# Side-chain edits at a nanobody–antitoxin interface

The starting design was a nanobody modelled against an antitoxin, with its framework and CDR2 resting on a largely hydrophobic surface and its CDR3 running along the edge of a target strand. All structures were predicted, and every effect reported here rests on a computed assessment of the interface, not on measurement. Residues are numbered sequentially along each chain, without an antibody numbering scheme.

Target: MTVVYTRTGTPMGGKQSEALAYFRARAAAIKKNYGVEPEVKVRAGGPVGQVIMISRMKDLAEFEATKRRVIADTAEGKIPTAPDGVFASGEDALWLEL

Starting nanobody: QVQLQESGGGSVQAGGSLKLSCAASGRPISEYLVGWFRQAPGQDREFVATILQDGITYYADSVKGRFTISRDNAKNTGYLQMNSLKPEDTAVYYCAALDVVRRRYADLYFYWGQGTQVTVSS

A model of the two together, with the target as the first chain:
Amino acid sequence: MTVVYTRTGTPMGGKQSEALAYFRARAAAIKKNYGVEPEVKVRAGGPVGQVIMISRMKDLAEFEATKRRVIADTAEGKIPTAPDGVFASGEDALWLEL
Amino acid sequence: QVQLQESGGGSVQAGGSLKLSCAASGRPISEYLVGWFRQAPGQDREFVATILQDGITYYADSVKGRFTISRDNAKNTGYLQMNSLKPEDTAVYYCAALDVVRRRYADLYFYWGQGTQVTVSS
């Protein structure tokens, strides 16, 4: 049962380039360190410059194991964190494919 | 935060049945995605089953048709009914609760019980 993890960010006005740069850097770090290949997309309508990163894993156990590693590696500075002042809002969500 | 305690583990012969319970305290179990995982010695933790807040269920292929996950929100307890048990089902079984929605890039977090041993002899 495939698990889809999403991170969505709505940038502050004038910060769209910085927001996209963060998401591309984080996606690249996740691919490099865990072999998960996140997709980065921009929203064509709705909140201006909204960006989403989408990761797919084979099940909840792979998600838990990857997330545990991401938390530890982020604390060690290996995974990019959202820069101050770039985002107005953000949401992480987990989806299960039917 | 939510605390979880598993019970109902034990030893059975192959073909037997067990029902595991996951008693939650501190927070309502209805606020979480509830899952069961298992771990045999020297192996990574394996997904077994999950029940969503709306009651939809998912199973690993290895247990589909033999195991049934459920919950009783009034008793604040999740369950795993295990039928047609096989020696390969021998493991420590863990109940987990996951808050599946976060804001402002807060990390999603799994809350775990301490585990209950299931041993299936041939």
């Amino acid at each position: 049962m495939t698990v889809v993890y999403t991170r969505t960010g709505t940038p502050m006005g004038g910060k769209q380039s910085e927001a996209l740069a963060y998401f591309r850097a984080r996606a690249a770090a996740i691919k490099k360190n865990y072999g998960v290949e996140p997709e980065v997309k921009v929203r064509a309508g709705g909140p201006v410059g909204q960006v989403i990163m989408i990761s797919r894993m084979k099940d909840l156990a792979e998600f838990e194991a990857t997330k545990r590693r991401v938390i530890a590696d982020t604390a060690e500075g290996k995974i990019p964190t959202a820069p101050d002042g770039v985002f107005a809002s953000g949401e992480d969500a987990l989806w299960l494919e039917l | 935060q939510v605390q979880l305690q598993e019970s109902g583990g034990g030893s059975v012969q192959a073909g037997g049945s067990l029902k595991l319970s996951c008693a939650a305290s501190g927070r309502p179990i209805s606020e979480y995605l509830v899952g069961w995982f298992r771990q045999a010695p020297g192996q990574d933790r394996e997904f077994v089953a999950t029940i969503l807040q709306d009651g939809i269920t998912y199973y690993a292929d290895s247990v589909k048709g033999r195991f049934t996950i459920s919950r009783d929100n009034a008793k604040n307890t999740g369950y795993l009914q295990m039928n047609s048990l096989k020696p390969e089902d021998t493991a420590v079984y863990y109940c987990a609760a996951l808050d599946v929605v976060r804001r402002r890039y807060a990390d999603l977090y799994f809350y775990w019980g301490q585990g209950t041993q299931v041993t299936v002899s041939s």

Binder Phe37 and Phe47 lay against target Leu60, while binder Phe110 and Trp112 met the same helix at Glu64. The CDR3 backbone formed hydrogen bonds with target Gly90, Asp92 and Leu94. Each edit below was made in the binder, on the best design so far.

## Val101Asn

Val101, in CDR3, had packed against target Glu91. Its replacement with asparagine was predicted to stabilize binding, and the edit was carried forward. Asn101 made no steady target contact, so the contacts do not explain the gain, although a polar group may suit these acidic surroundings better than valine.

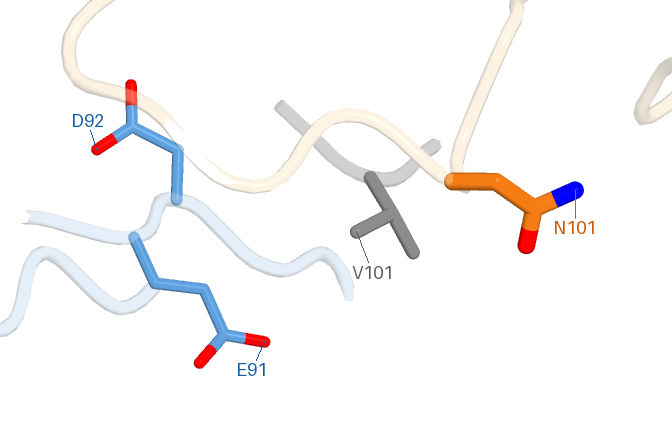
Val101Asn near target Glu91 and Asp92, with the old side chain gray, the new one orange and target residues blue. The close-ups each come from a single predicted structure, whose polar contacts are dashed; some don't hold up in repeat predictions, and the text doesn't count them.

## Thr50Phe/Arg103Lys/Tyr105Glu/Leu108Val

Thr50 had contacted target Leu60, Arg103 had met Glu91, and Leu108 had met Tyr5. Tyr105 had lain against target Arg7, Thr8, Ala82 and Gly90, hydrogen bonding to the Gly9 backbone. This design lost heavily on predicted affinity. The pose shifted, Glu105 formed salt bridges with target Arg7 and Arg26, and Val108 had no steady partner. The new charge pairs apparently could not make up for lost packing, though no edit was isolated.

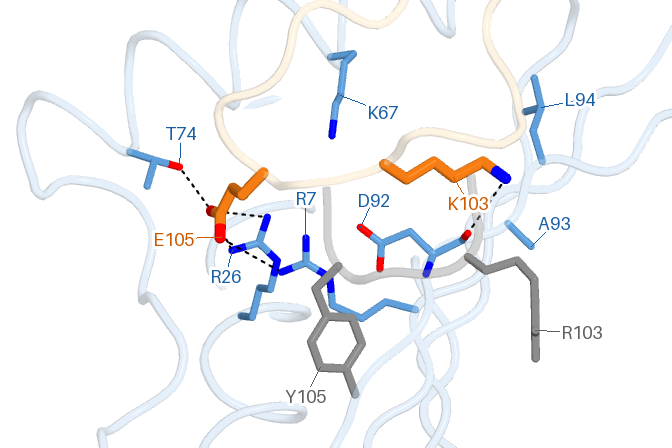
Tyr105Glu and Arg103Lys with target Arg7, Arg26, Thr74 and Asp92, the old binder overlaid on the new pose.

## Leu52Phe/Tyr105Phe

Leu52, in CDR2, had rested on target Leu96, and Tyr105 had occupied the pocket around target Arg7 and Gly90. With phenylalanine at both positions, binding was predicted to be far weaker. Yet Phe52 still met Leu96, and Phe105 extended its packing to target Phe23 and Phe87. Binder Phe47 lost target Asp59, perhaps reflecting a disturbance around CDR2, but the contacts offered little explanation.

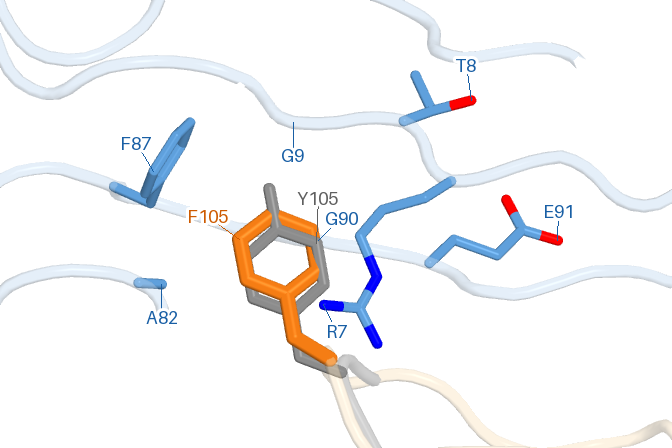
Tyr105Phe among target Arg7, Thr8, Gly9, Ala82, Phe87 and Gly90.

## Leu33Arg

Leu33, in CDR1, had only grazed target Leu60 and Leu96. Arginine appeared to leave predicted affinity far lower, and the complex could not be modelled with confidence. A long, charged side chain is probably hard to accommodate between these leucines.

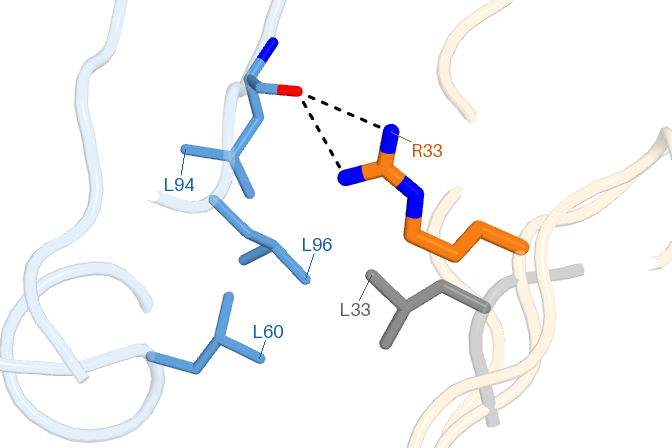
Leu33Arg beside target Leu60, Leu94 and Leu96.

## Arg103Asp

Arg103 had lain against target Glu91. The change to aspartate was computed to destabilize binding. Asp103 only brushed target Gly90 and Glu91, and a negative charge was probably unwelcome beside this acidic strand.

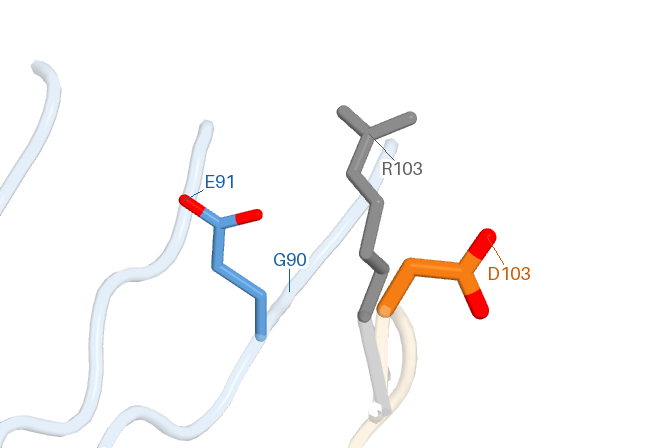
Arg103Asp next to target Gly90 and Glu91.

## Leu98Gln/Arg103Tyr/Asp107Val/Leu108Ile

Binder Leu98 had lightly touched target Phe63 and Leu94, and Asp107 had skimmed Ile71. Arg103 and Leu108 had packed on target Glu91 and Tyr5, respectively. The design fell far behind the best design so far in predicted affinity. No reliable pose emerged, so the cause remained open, though glutamine at 98 would bring a polar group to a hydrophobic patch.

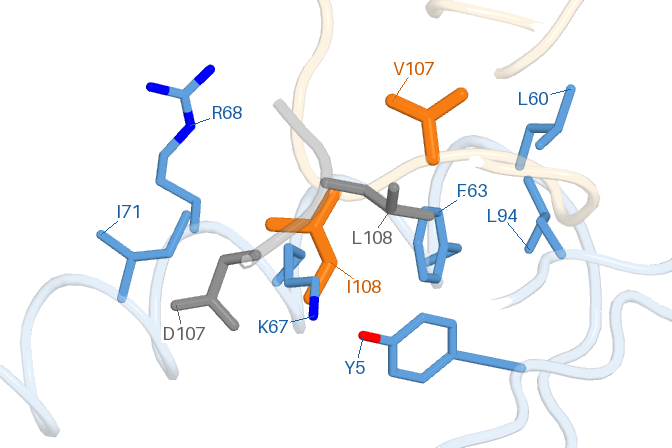
Leu108Ile and Asp107Val near target Tyr5, Phe63, Lys67 and Ile71, overlaid on the earlier pose.

## Leu52Tyr/Arg103Lys/Ala106Asn/Phe110Lys

Leu52 had met target Leu96, Arg103 had met Glu91, Ala106 had grazed Asp92, and Phe110 had covered Phe63 and Glu64. The prediction was for much poorer binding, with no dependable placement of the nanobody. Added bulk at 52 and a charge replacing the ring at 110 were both plausible causes.

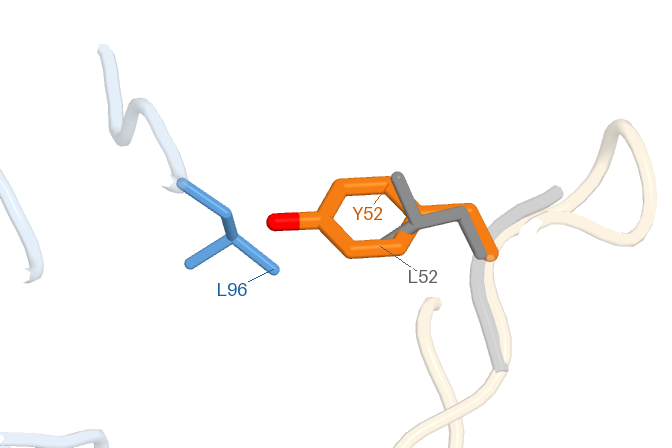
Leu52Tyr beside target Leu96, overlaid on the earlier pose.

## Phe110Asn

Phe110 had packed on Phe63 and Glu64 of the target helix. Asparagine alone seemed to lower predicted affinity sharply, leaving the pose uncertain. A small amide presumably cannot replace a broad nonpolar ring against target Phe63.

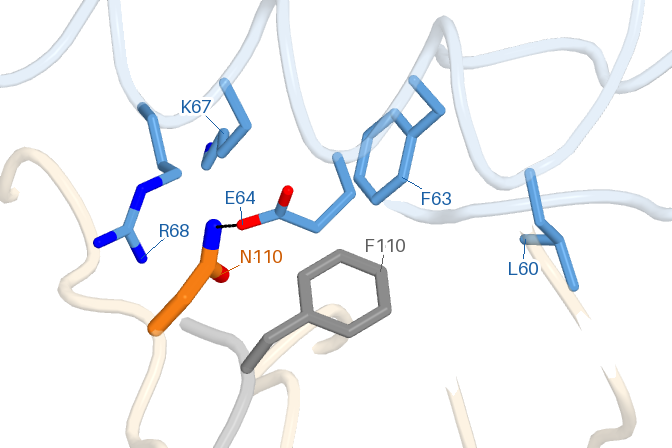
Phe110Asn facing target Leu60, Phe63, Glu64 and Lys67.

## Tyr58Phe/Tyr105Phe

Tyr58, in CDR2, had contacted target Met1, Leu96 and Leu98, while Tyr105 had sat in its pocket, hydrogen bonded to target Gly9. Removing both hydroxyls was predicted to stabilize the complex, and both edits were retained. Phe58 kept the same partners, and Phe105 additionally packed on target Phe23 and Phe87. Binder Ala106 gained a backbone hydrogen bond to target Asp92, although Leu52 loosened from target Leu96.

Plain rings may suit these nonpolar neighbours, but neither edit could be credited alone. Since Tyr105Phe was accommodated here, Leu52Phe became the likelier source of that earlier pair's loss.

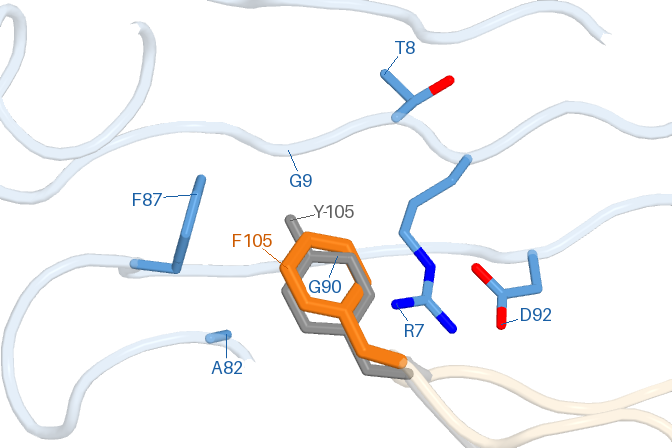
Tyr105Phe with target Arg7, Thr8, Gly9, Ala82, Phe87, Gly90 and Asp92.

## Leu98Val/Arg104Tyr/Leu108Pro/Phe110Leu

Binder Leu98 had grazed target Phe63 and Leu94, and Arg104 had skirted Ala88, Gly90 and Asp92. Leu108 and Phe110 had both packed on target Phe63, as well as on Tyr5 and Glu64, respectively. This design lost by a wide margin on computed affinity. Tyr104 made a backbone hydrogen bond with target Gly90 and Pro108 kept its partners, but Val98 and Leu110 no longer reached Phe63. Thinner coverage of that ring may have contributed.

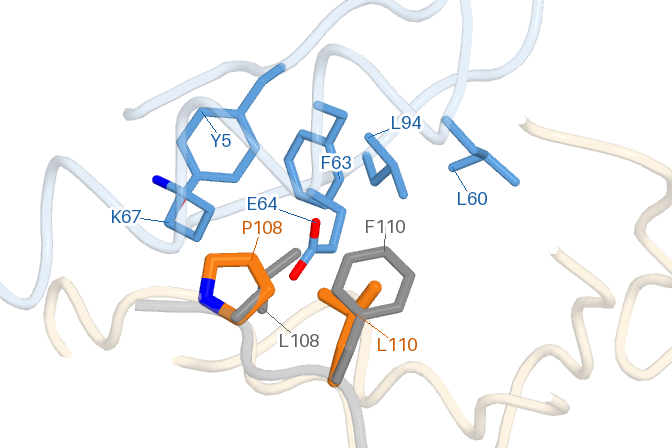
Leu108Pro and Phe110Leu against target Tyr5, Phe63, Glu64 and Lys67.

## Leu52Arg/Asp107Tyr/Leu108His/Phe110Arg

Leu52 had brushed target Leu96, Asp107 had packed on Ile71, and Leu108 and Phe110 had shared Phe63. The design was expected to bind far less well, and its position on the target was unresolved. Placing charged or polar groups at several hydrophobic contacts was a likely reason.

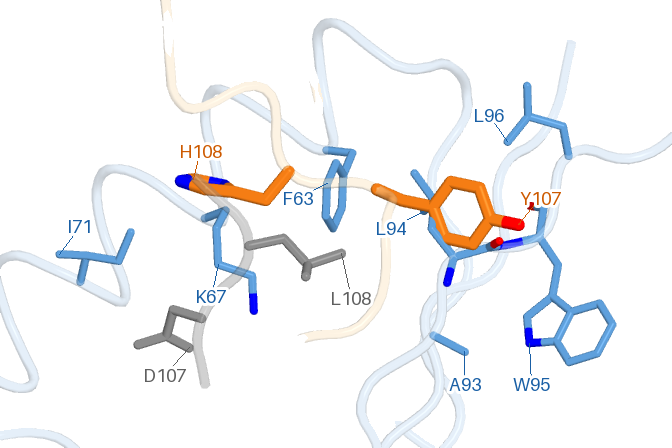
Asp107Tyr and Leu108His near target Phe63, Lys67, Ile71 and Leu94, overlaid on the earlier pose.

## Gln53Pro/Asn101Arg/Arg104Gly/Ala106Lys

Gln53 and Asn101 had lacked steady partners, Arg104 had lightly touched the target around Gly90, and the Ala106 backbone had bonded to target Asp92. These edits appeared to leave predicted affinity about where it was, and they were not kept. Pro53 and Arg101 made no steady contact, Lys106 only grazed Asp92, and Gly104 formed a backbone hydrogen bond with Gly90. These side chains probably mattered little, though opposing effects could have cancelled.

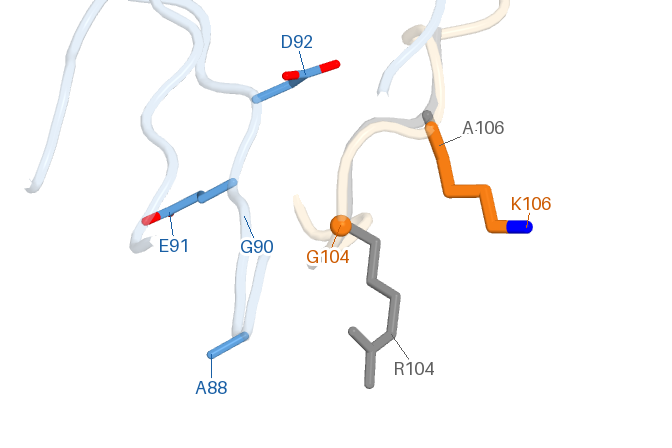
Arg104Gly and Ala106Lys along target Ala88, Gly90, Glu91 and Asp92.

## Leu108Tyr/Phe110Leu

Leu108 had packed on target Tyr5 and Phe63, and Phe110 on Phe63 and Glu64. The pair was predicted to destabilize binding. Tyr108 added contacts with target Lys67 and Asp92, including a hydrogen bond to the Asp92 backbone, but Leu110 again missed Phe63. The extra contacts may not have compensated for the absent ring at 110.

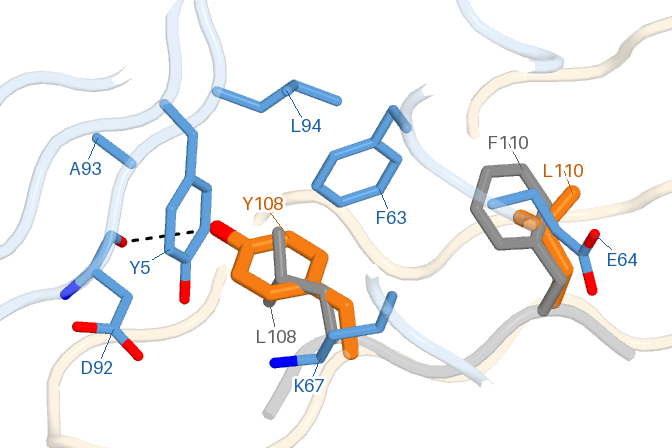
Leu108Tyr and Phe110Leu with target Tyr5, Phe63, Glu64, Lys67 and Asp92.

## Thr50Met/Phe58Leu

In CDR2, Thr50 had rested on target Leu60, and Phe58 on target Met1, Leu96 and Leu98. This design trailed the best design so far by a large margin in predicted affinity. Met50 only brushed target Leu96, and Leu58 had no steady contact. Binder Leu108 gained contacts, but Phe37 and Phe47 lost target Ala61 and Asp59, respectively, suggesting that this side of the interface had loosened.

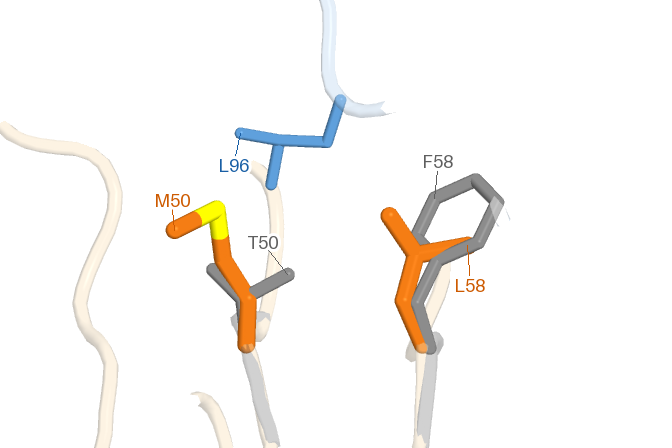
Phe58Leu and Thr50Met near target Leu96, the old binder overlaid on the new pose.

## Thr50Lys/Phe58Leu

The same positions, facing target Leu60 and the patch around Met1 and Leu96, next received lysine and leucine. Much weaker binding was predicted, without a trustworthy pose. A charge beside Leu60 was probably unfavorable, but both pairs shared Phe58Leu, so the missing ring could also have been responsible.

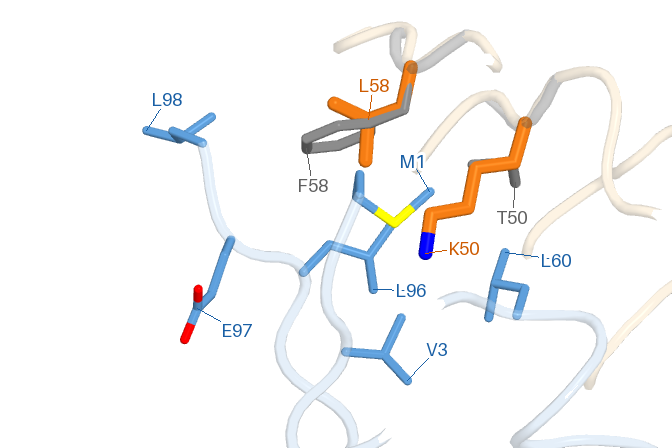
Phe58Leu and Thr50Lys near target Met1, Leu60, Leu96 and Leu98, overlaid on the earlier pose.

## Thr50Ser/Val100Thr/Arg102Ser/Asp107Gln

Thr50 had packed on target Leu60 and Asp107 on Ile71, while Val100 had no steady contact and Arg102 had grazed Glu91 and Asp92. Together the edits appeared to raise predicted affinity, and all were carried forward. Thr100 and Ser102 formed backbone hydrogen bonds with target Leu94 and Asp92, although Ala106 lost its own bond to Asp92. Gln107 hydrogen bonded to target Lys67 and still packed on Ile71.

Ser50 touched the target only lightly, but binder Leu33 now packed on target Leu60 and Leu96, and binder Leu98 on target Phe63. Smaller side chains may have allowed closer seating, though the individual contributions were not separated.

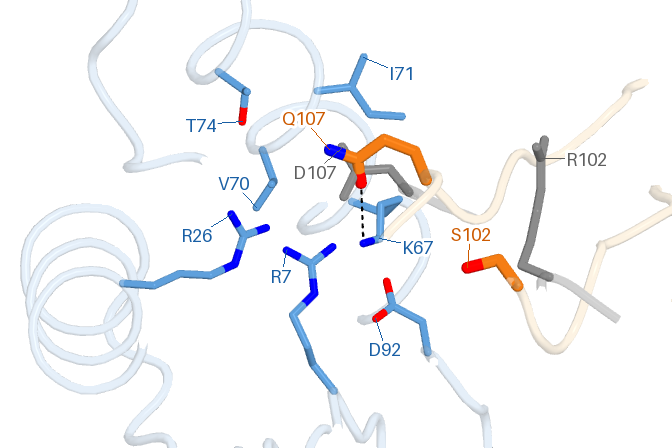
Asp107Gln and Arg102Ser with target Arg7, Lys67, Ile71 and Asp92.

## Phe105Gly

Phe105 had filled the pocket lined by target Arg7, Thr8, Gly9, Phe23, Ala82, Phe87 and Gly90. Glycine was computed to destabilize binding. Gly105 made no steady contact, and the losses spread: binder Leu33 left target Leu96, binder Leu98 left Phe63, and Thr100 lost its backbone bond to Leu94. The ring therefore probably helped to seat the wider interface.

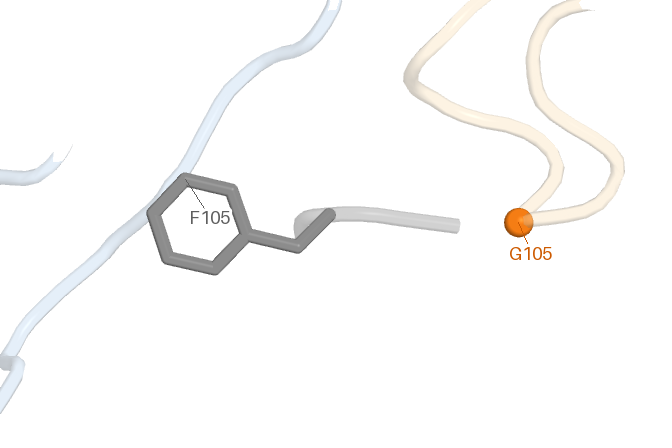
Phe105Gly, with the old binder overlaid on the new pose.

## What the target wants from a binder

The best design overall carried Thr50Ser/Tyr58Phe/Val100Thr/Val101Asn/Arg102Ser/Tyr105Phe/Asp107Gln. Its predicted binding was far better than that of the starting design, and its interface was modelled with confidence.

Final nanobody: QVQLQESGGGSVQAGGSLKLSCAASGRPISEYLVGWFRQAPGQDREFVASILQDGITFYADSVKGRFTISRDNAKNTGYLQMNSLKPEDTAVYYCAALDTNSRRFAQLYFYWGQGTQVTVSS

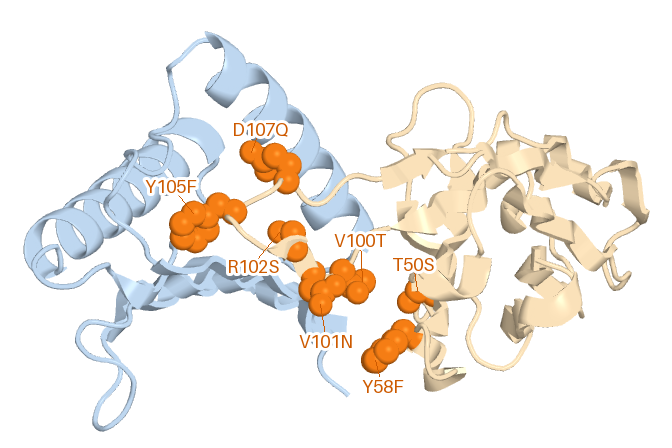
The whole final complex, with the target pale blue, the binder pale orange and side chains that differ from the start as orange spheres.

The predictions favored phenylalanine at binder position 110, against target Phe63, and at 105, in the pocket bounded by target Phe23 and Phe87. A ring at 58, covering target Met1, Leu96 and Leu98, was supported only by combined edits. Binder leucines at 33, 52, 98 and 108 completed the hydrophobic surface, along with the unedited Phe37, Phe47 and Trp112.

Along the target strand from Gly90 to Leu94, the favored design paired through its backbone at 100, 102 and 104, with small polar side chains from 100 to 102. It also had a small residue at 50 and a neutral hydrogen-bonding one at 107, facing target Lys67, though both arrived with other edits.

The predictions argued most directly against arginine at 33, aspartate at 103 and loss of the rings at 105 and 110. Larger residues at 50 or 52 were disfavored too, but only in combinations. Added salt bridges or hydrogen bonds did not rescue designs that gave up hydrophobic packing.